# Design review: a minibinder for a DUF7479 domain

The target is a DUF7479 domain-containing protein from Thermodesulfobacteriota, and the sequence used may be just one domain of it. Its site combines an exposed strand edge, a neighboring loop and the C-terminal helix. All structures and binding outcomes here are computed predictions, with no experimental measurement behind them.

Target sequence: MQRFPELIEKYAGWRCERCNEVLVPGPVRLEYLNVTFDVELPVCPKCAQTLIPEELATGKMLEVERILEDK

Starting binder, 90 residues: DPSGRILEFDIGGMPLTINLPEASEEMAREVREVFEEVAREARRLSEGKLEELQEYAIIYAIAITLAIKDERLARKYLRKFRRFLRRLLQ

Backbone model:
């Protein structure tokens, strides 16, 4: 499982908009560009709404672009 | 998967799925062989090196899915990923 403790700390105490429950870290299965893997993300314990920070996607894409440019 | 284009791996306890719907049979087999080797060798890594391997397995998987229509480029990324694994095993 991919872990991002700085992201978890950044969003500590945030609440689900629908349920007003505090989000808790939990395993989330993500699909990104035909690849599926597990990540620890803030999840609503009531409705399972998941906070997917933009930093996560941009960080992965920057690493991929670095590899693609190194042809 | 009967098509052979949905590839599933367990890399040191991390599930990883790679879907290659546009891959030739040969290319899909080559991707499978490399990631299976990576999964087997992951058992020999220390905890810190395993975490690094898992991160780069995701990154290389994405790079390969983006490159899959250019098989020469996809094979280059497979070779780079195998070299990365060998460096971790030193």
């Amino acid at each position: 499982m991919q872990r991002f403790p700085e992201l978890i700390e950044k969003y500590a105490g945030w609440r689900c908009e629908r349920c007003n429950e505090v989000l808790v870290p939990g395993p989330v299965r993500l699909e990104y560009l035909n690849v599926t893997f597990d990540v620890e993300l803030p999840v609503c314990p009531k409705c399972a709404q998941t906070l997917i920070p933009e930093e996560l996607a941009t960080g992965k894409m920057l690493e991929v672009e670095r590899i693609l440019e190194d042809k | 998967d009967p098509s052979g284009r949905i590839l599933e791996f367990d890399i040191g306890g991390m599930p990883l799925t790679i879907n290659l719907p546009e891959a030739s049979e040969e290319m899909a087999r080559e991707v499978r062989e490399v990631f299976e080797e990576v999964a087997r060798e992951a058992r020999r890594l220390s905890e810190g090196k395993l975490e690094e391997l898992q991160e780069y397995a995701i990154i290389y998987a994405i790079a390969i899915t983006l490159a899959i229509k250019d098989e020469r480029l996809a094979r280059k990324y497979l070779r780079k990923f195998r070299r990365f694994l060998r460096r971790l095993l030193q």

The starting binder pairs its second strand with the target's strand edge, lays its second helix across a hydrophobic surface, and reaches the target's C-terminus with its third helix. Each design makes replacements in the parent, the best binder so far, and is compared with it. Replacements always refer to the binder.

## The second helix and its flanks

The A61W, K76D variant is predicted to bind far less tightly than the parent. In the parent, Ala61 of the second helix rests against target Val35, while Lys76 of the third lies along target Lys71 and hydrogen-bonds to its backbone. The variant has no reliable bound structure. Tryptophan may be too large for the alanine's space, though aspartate near the target's acidic tail could also contribute.

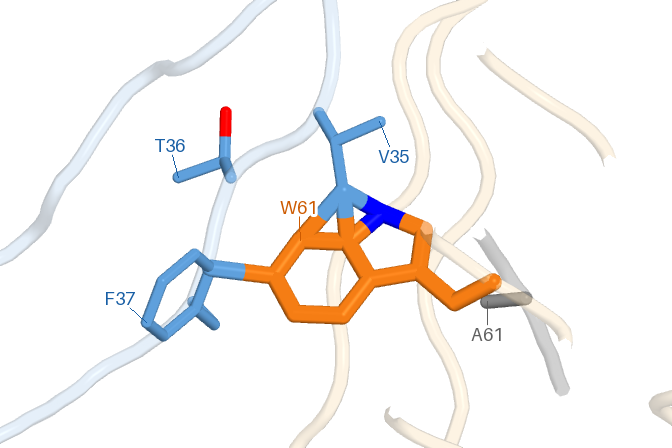
A61W beside target Val35, Thr36 and Phe37, with the old side chain gray, the new one orange and target residues blue. Each close-up shows one of several predicted models, with close polar atoms joined by dashes; the discussion ignores those that don't recur across predictions.

Introducing I58P and A63N sharply impairs predicted binding. Both lie in the second helix, where Ile58 sits against target Gln2 and Phe37, and Ala63 grazes target Val64, Ile67 and Leu68. The complex becomes too uncertain to read. Proline can disrupt a helix and asparagine brings a polar group to a greasy surface, so either could be responsible.

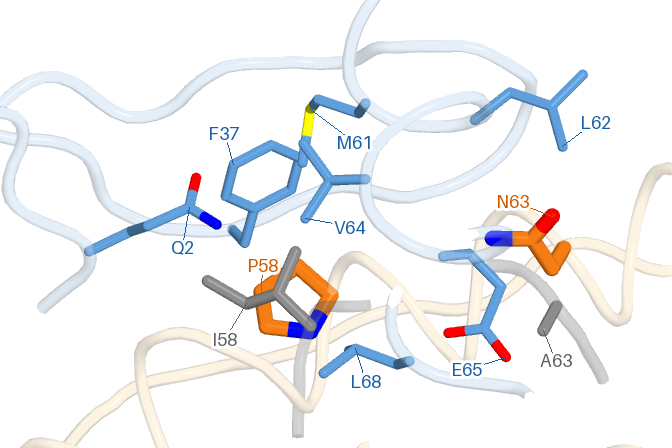
I58P and A63N, with target residues including Gln2, Phe37, Val64 and Leu68.

The pair N19K and K76N is expected to be roughly affinity-neutral. On the second strand, Lys19 keeps asparagine's backbone pairing and packing with target Asn34 and adds a salt bridge to target Glu31. Asn76 nearly loses touch with target Lys71, which binder Lys80 now leans on. Gains and losses may cancel, or these probably exposed contacts may count for little.

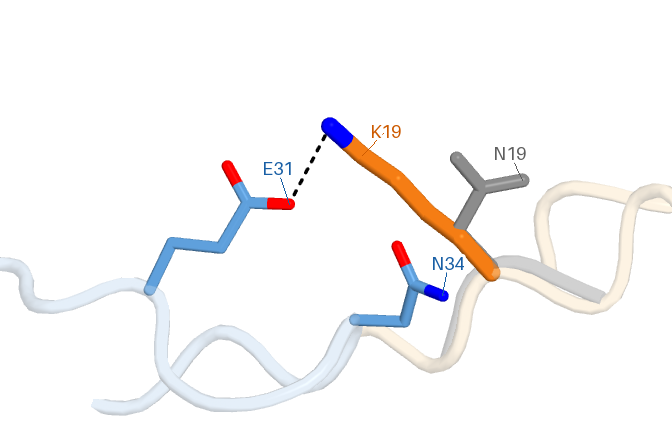
N19K with target Glu31 and Asn34.

With L16F and I59V, the modelled binding is much like the parent's. Strand residue Leu16 only skims the target, whereas phenylalanine settles against target Phe37. In the second helix, Val59 keeps isoleucine's contacts with target Glu63 and Val64 and adds Ile67. The hydrophobic changes are accommodated together, but the added contacts bring no clear benefit.

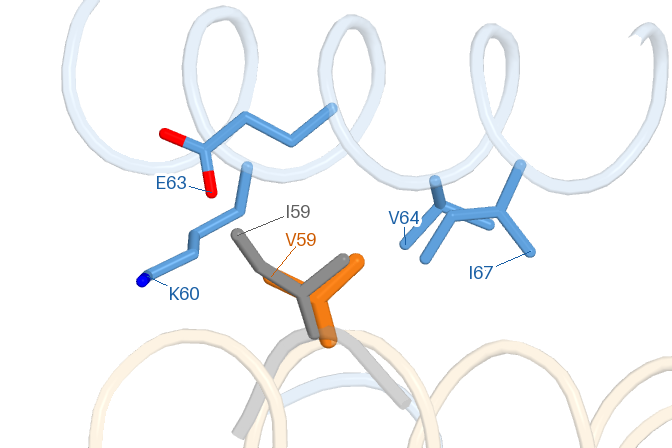
I59V among target Lys60, Glu63, Val64 and Ile67.

For A61L, K76S and K80R, the predicted consequence is a loss in complex formation. The parent's Lys80, on the third helix, forms a salt bridge and a backbone hydrogen bond with target Asp70. No dependable placement emerges for the variant. Arginine keeps the charge, and position 76 has already accepted a short polar residue, so leucine crowding target Val35 is the likeliest cause, though it is not isolated.

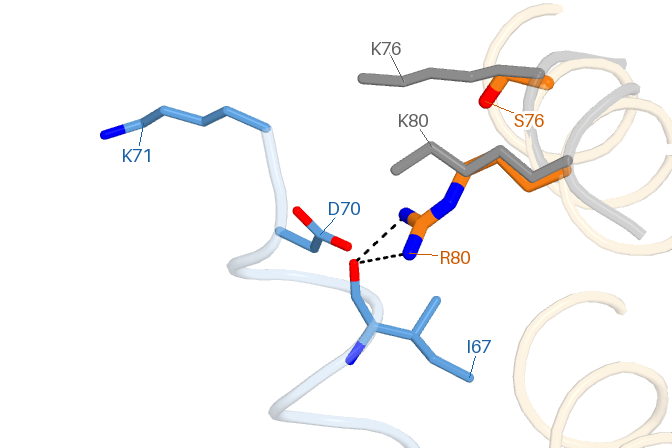
K80R and K76S near target Ile67, Asp70 and Lys71.

When A61Y and I62F go in, computed affinity falls steeply. Ile62 is central to the second helix's binding face, nestled among target Tyr32, Leu33, Val35 and Val64. Neighboring rigid rings at 61 and 62 plausibly overfill this region, and the binder no longer docks convincingly.

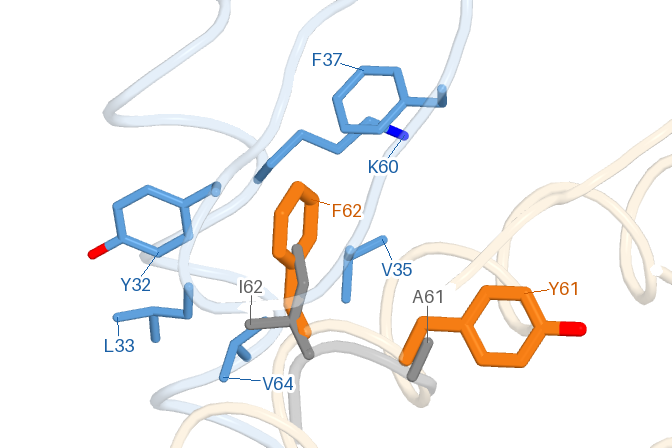
I62F and A61Y with target Tyr32, Leu33, Val35, Phe37, Lys60 and Val64.

The I58M, L66F variant is predicted to bind much more weakly than the parent. These positions bracket the helix's contact patch, with Ile58 on target Gln2 and Phe37, and Leu66 on target Leu33. Both stay hydrophobic, yet the binding arrangement becomes uncertain. Shape therefore seems to matter at one or both.

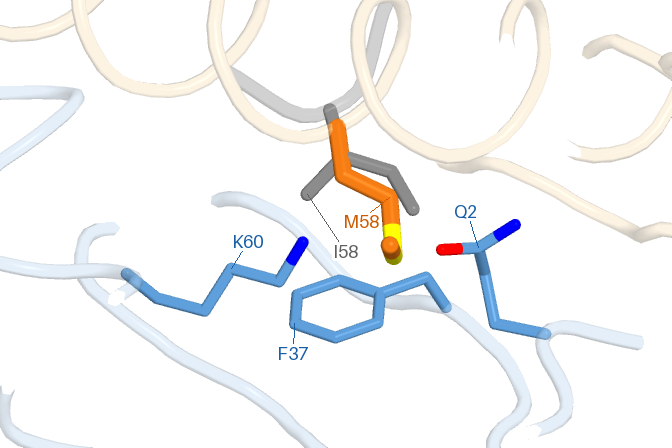
I58M beside target Gln2, Phe37 and Lys60.

Together, L16V, E55D and I58Y severely impair modelled binding. The parent's Leu16 only brushes the target strand, and Glu55 of the second helix only brushes target Gln2 and Lys60. The variant yields no trustworthy complex. Suspicion falls on exchanging the well-packed Ile58 for a broad ring, although valine and aspartate could also weaken the binder's own fold.

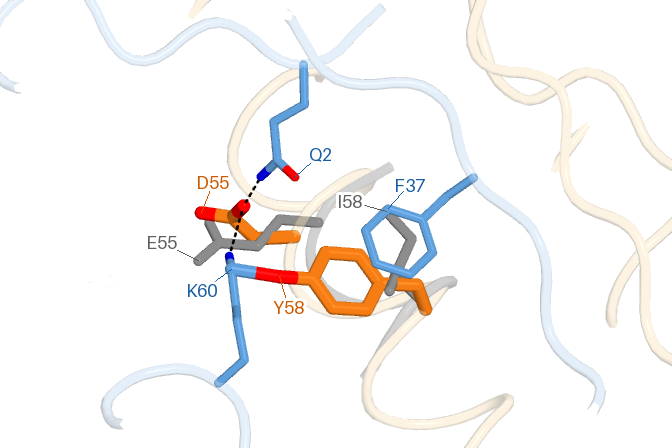
I58Y and E55D with target Gln2, Phe37 and Lys60.

## The strand edge and the hydrophobic patch

P15K with E55R is predicted to be about affinity-neutral. Strand residue Pro15 has little contact and no amide hydrogen to donate, whereas Lys15 pairs its backbone with target Asp38. Arg55 forms a salt bridge with target Glu63, and binder Gly13 pairs with target Met1. However, binder Ile58 leaves target Gln2, and binder Ile62 and Thr65 lose their contacts with target Leu33, which may offset the polar gains.

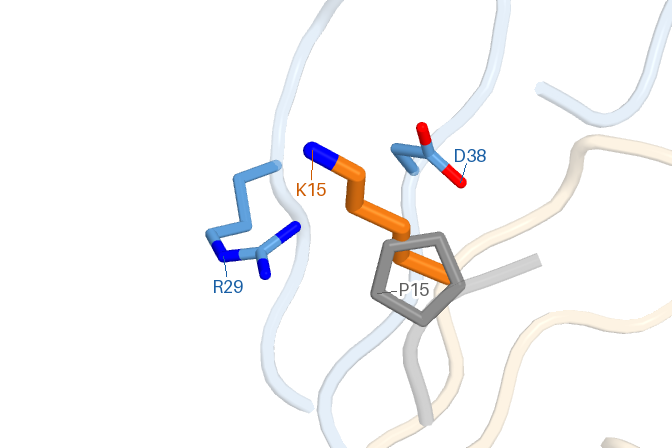
P15K beside target Arg29 and Asp38.

Put in T17E and I59L, and the result is a stronger predicted binder. Glu17 retains threonine's backbone pairing with target Thr36 and adds side-chain packing against it. Leu59 stays on target Glu63 but trades Val64 for Ile67. Binder Ile62 also reaches target Lys60, while Lys76 loses its hydrogen bond to the target's tail. Strand and helix may both sit better, though neither replacement can take sole credit. This design becomes the parent.

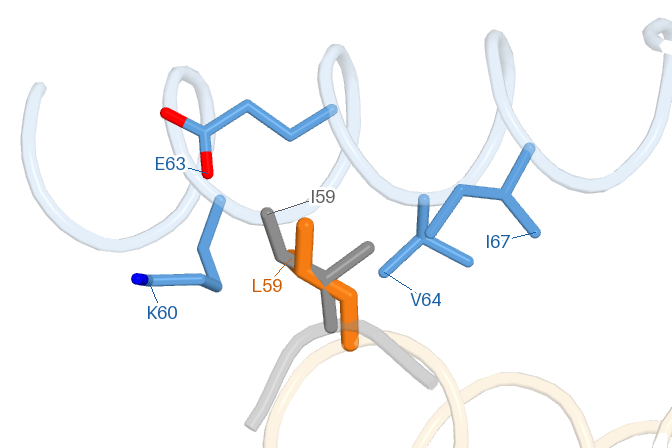
I59L among target Lys60, Glu63, Val64 and Ile67.

For I58W and K80Y, the predicted consequence is a large loss of binding. Tryptophan replaces the compact side chain against target Gln2 and Phe37, and tyrosine replaces the lysine bonded to the backbone of target Asp70. No credible complex remains. Every design that changes Ile58 has fared badly, suggesting a specific fit, although each carries other replacements.

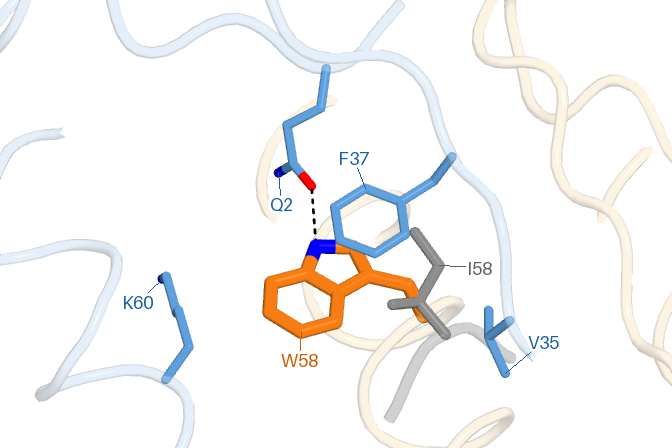
I58W with target Gln2, Val35, Phe37 and Lys60.

When I62M and K80D go in, predicted affinity rises. Met62 keeps isoleucine's contacts with target Tyr32, Leu33, Val35 and Val64, and exchanges Lys60 for Phe37. Its flexible chain plausibly follows this hydrophobic surface more closely. Asp80 gives up lysine's hydrogen bond and sits near the like-charged target Asp70, which does not explain a gain. Elsewhere, binder Lys76 bonds to the backbone of target Asp70, and Tyr77 gains packing on target Ile67. Both replacements carry forward in the new parent.

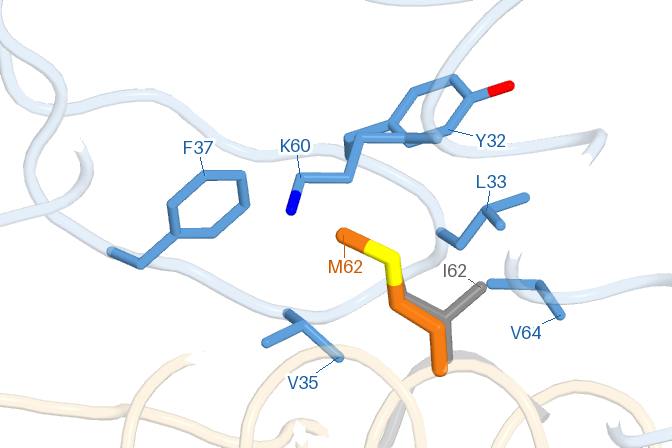
I62M among target Tyr32, Leu33, Val35, Phe37, Lys60 and Val64.

## The target's terminal helix and the interface rim

The L59Q, Y60E variant is predicted to bind far less tightly than the parent. Leu59 lies against target Glu63 and Ile67, and its neighbor Tyr60 also covers Ile67. The variant's position on the target is unreliable. Polar side chains probably cover Ile67 poorly, and the new glutamate may be repelled by this acidic helix.

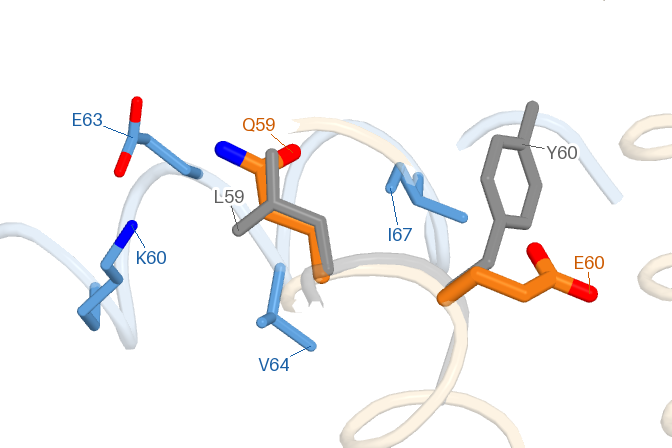
L59Q and Y60E, laid onto the earlier design's pose, with target Lys60, Glu63, Val64 and Ile67.

Introducing S3D, N19T and Y77I boosts modelled binding. Position 3, in a loop, has no lasting target contact before or after. Thr19 preserves the backbone pairing with target Asn34, and threonine generally suits strands. In the third helix, Ile77 only grazes target Ile67 and Leu68, giving up tyrosine's packing and its hydrogen bond to the Leu68 backbone.

Meanwhile, binder Ala63 settles onto target Leu68, and Glu17 exchanges packing on target Thr36 for a hydrogen bond. Binder Leu59 loses target Ile67, and Lys76 loses its bond to target Asp70. These mixed changes do not clearly explain the gain. The design becomes the parent, with all three replacements.

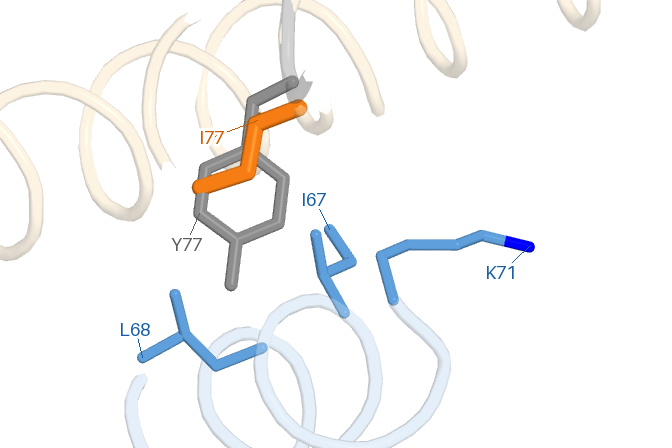
Y77I near target Ile67, Leu68 and Lys71.

E55P with A61V is expected to be strongly affinity-reducing. Glu55 makes only glancing contact with target Gln2, while Ala61 still rests on target Val35. The variant has no well-defined binding mode. Proline may distort the second helix, and valine joins the other enlargements of Ala61 in faring poorly, consistent with a tight space there.

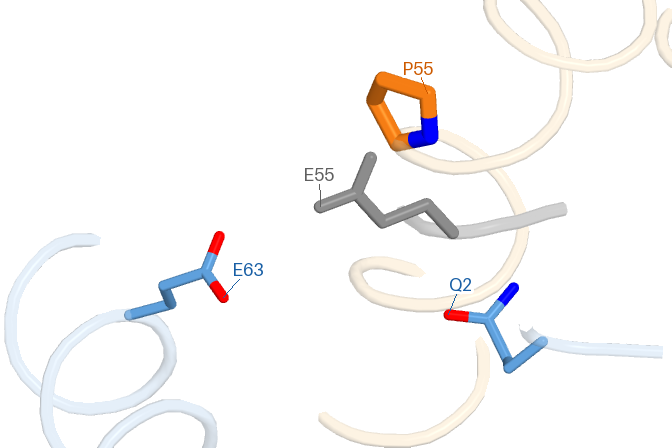
E55P, laid onto the earlier design's pose, with target Gln2 and Glu63.

With R44S, T65V and L66A, the binder ends up much weaker in prediction. Position 44, in the first helix, stays out of steady contact. Val65 still lies against target Asn34 but lacks the hydroxyl that bonds Thr65 to the backbone of target Leu33. Ala66 abandons leucine's packing on Leu33 and merely skims target Leu68. Binder Glu17 also loses its side-chain bond to target Thr36, while Leu73 gains contact with target Lys71. Losing the grip on Leu33 is the most plausible cause, though the replacements are not separated.

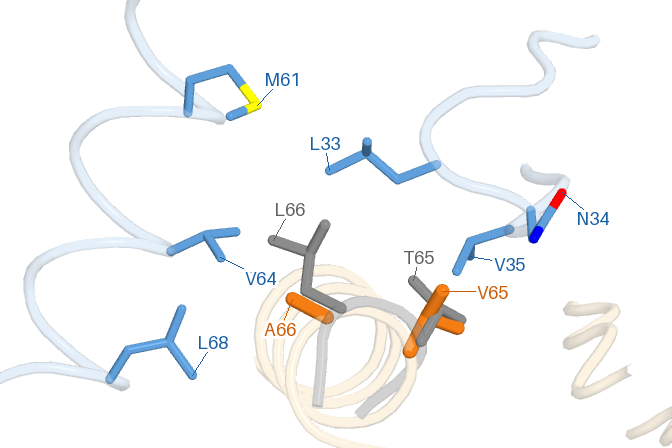
T65V and L66A with target residues including Leu33, Asn34, Val35 and Leu68.

## What the target favors

The best design carries S3D, T17E, N19T, I59L, I62M, Y77I and K80D. It is predicted to bind far better than the starting binder, through a confidently modelled interface in which Asp80 forms a salt bridge with target Lys71.

Final sequence: DPDGRILEFDIGGMPLEITLPEASEEMAREVREVFEEVAREARRLSEGKLEELQEYAILYAMAITLAIKDERLARKILRDFRRFLRRLLQ

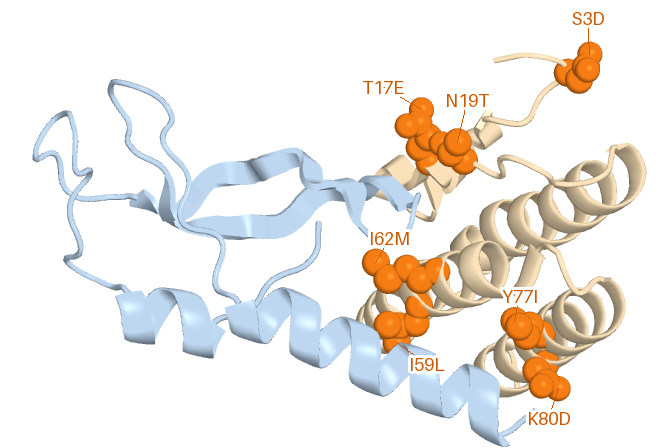
The final complex, with the target pale blue, the binder pale orange and side chains that differ from the start as orange spheres.

The predictions favor a binder that pairs a strand with target Asn34 and Thr36 and seats a closely fitted helix beside it. Binder positions 17 and 19 supply the backbone pairing, with glutamate and threonine in the best design. On the helix, the favored residues are Ile58 against target Phe37, a small Ala61 against Val35, and a flexible hydrophobic Met62 spanning Tyr32, Leu33, Val35, Phe37 and Val64. Binder Thr65 and Leu66 hold target Leu33 through a hydroxyl and an aliphatic chain. Facing the target's helix, the preference is for an aliphatic residue at 59, tyrosine at 60 and alanine at 63.

Since replacements always come in combination, these preferences are inferences. They argue against enlarging Ala61, replacing Ile58, putting proline in the second helix, making its hydrophobic face polar, or giving up the contacts with target Leu33. Positions 76, 77 and 80 on the third helix appear more forgiving, and extra salt bridges at the rim do not reliably improve predicted binding.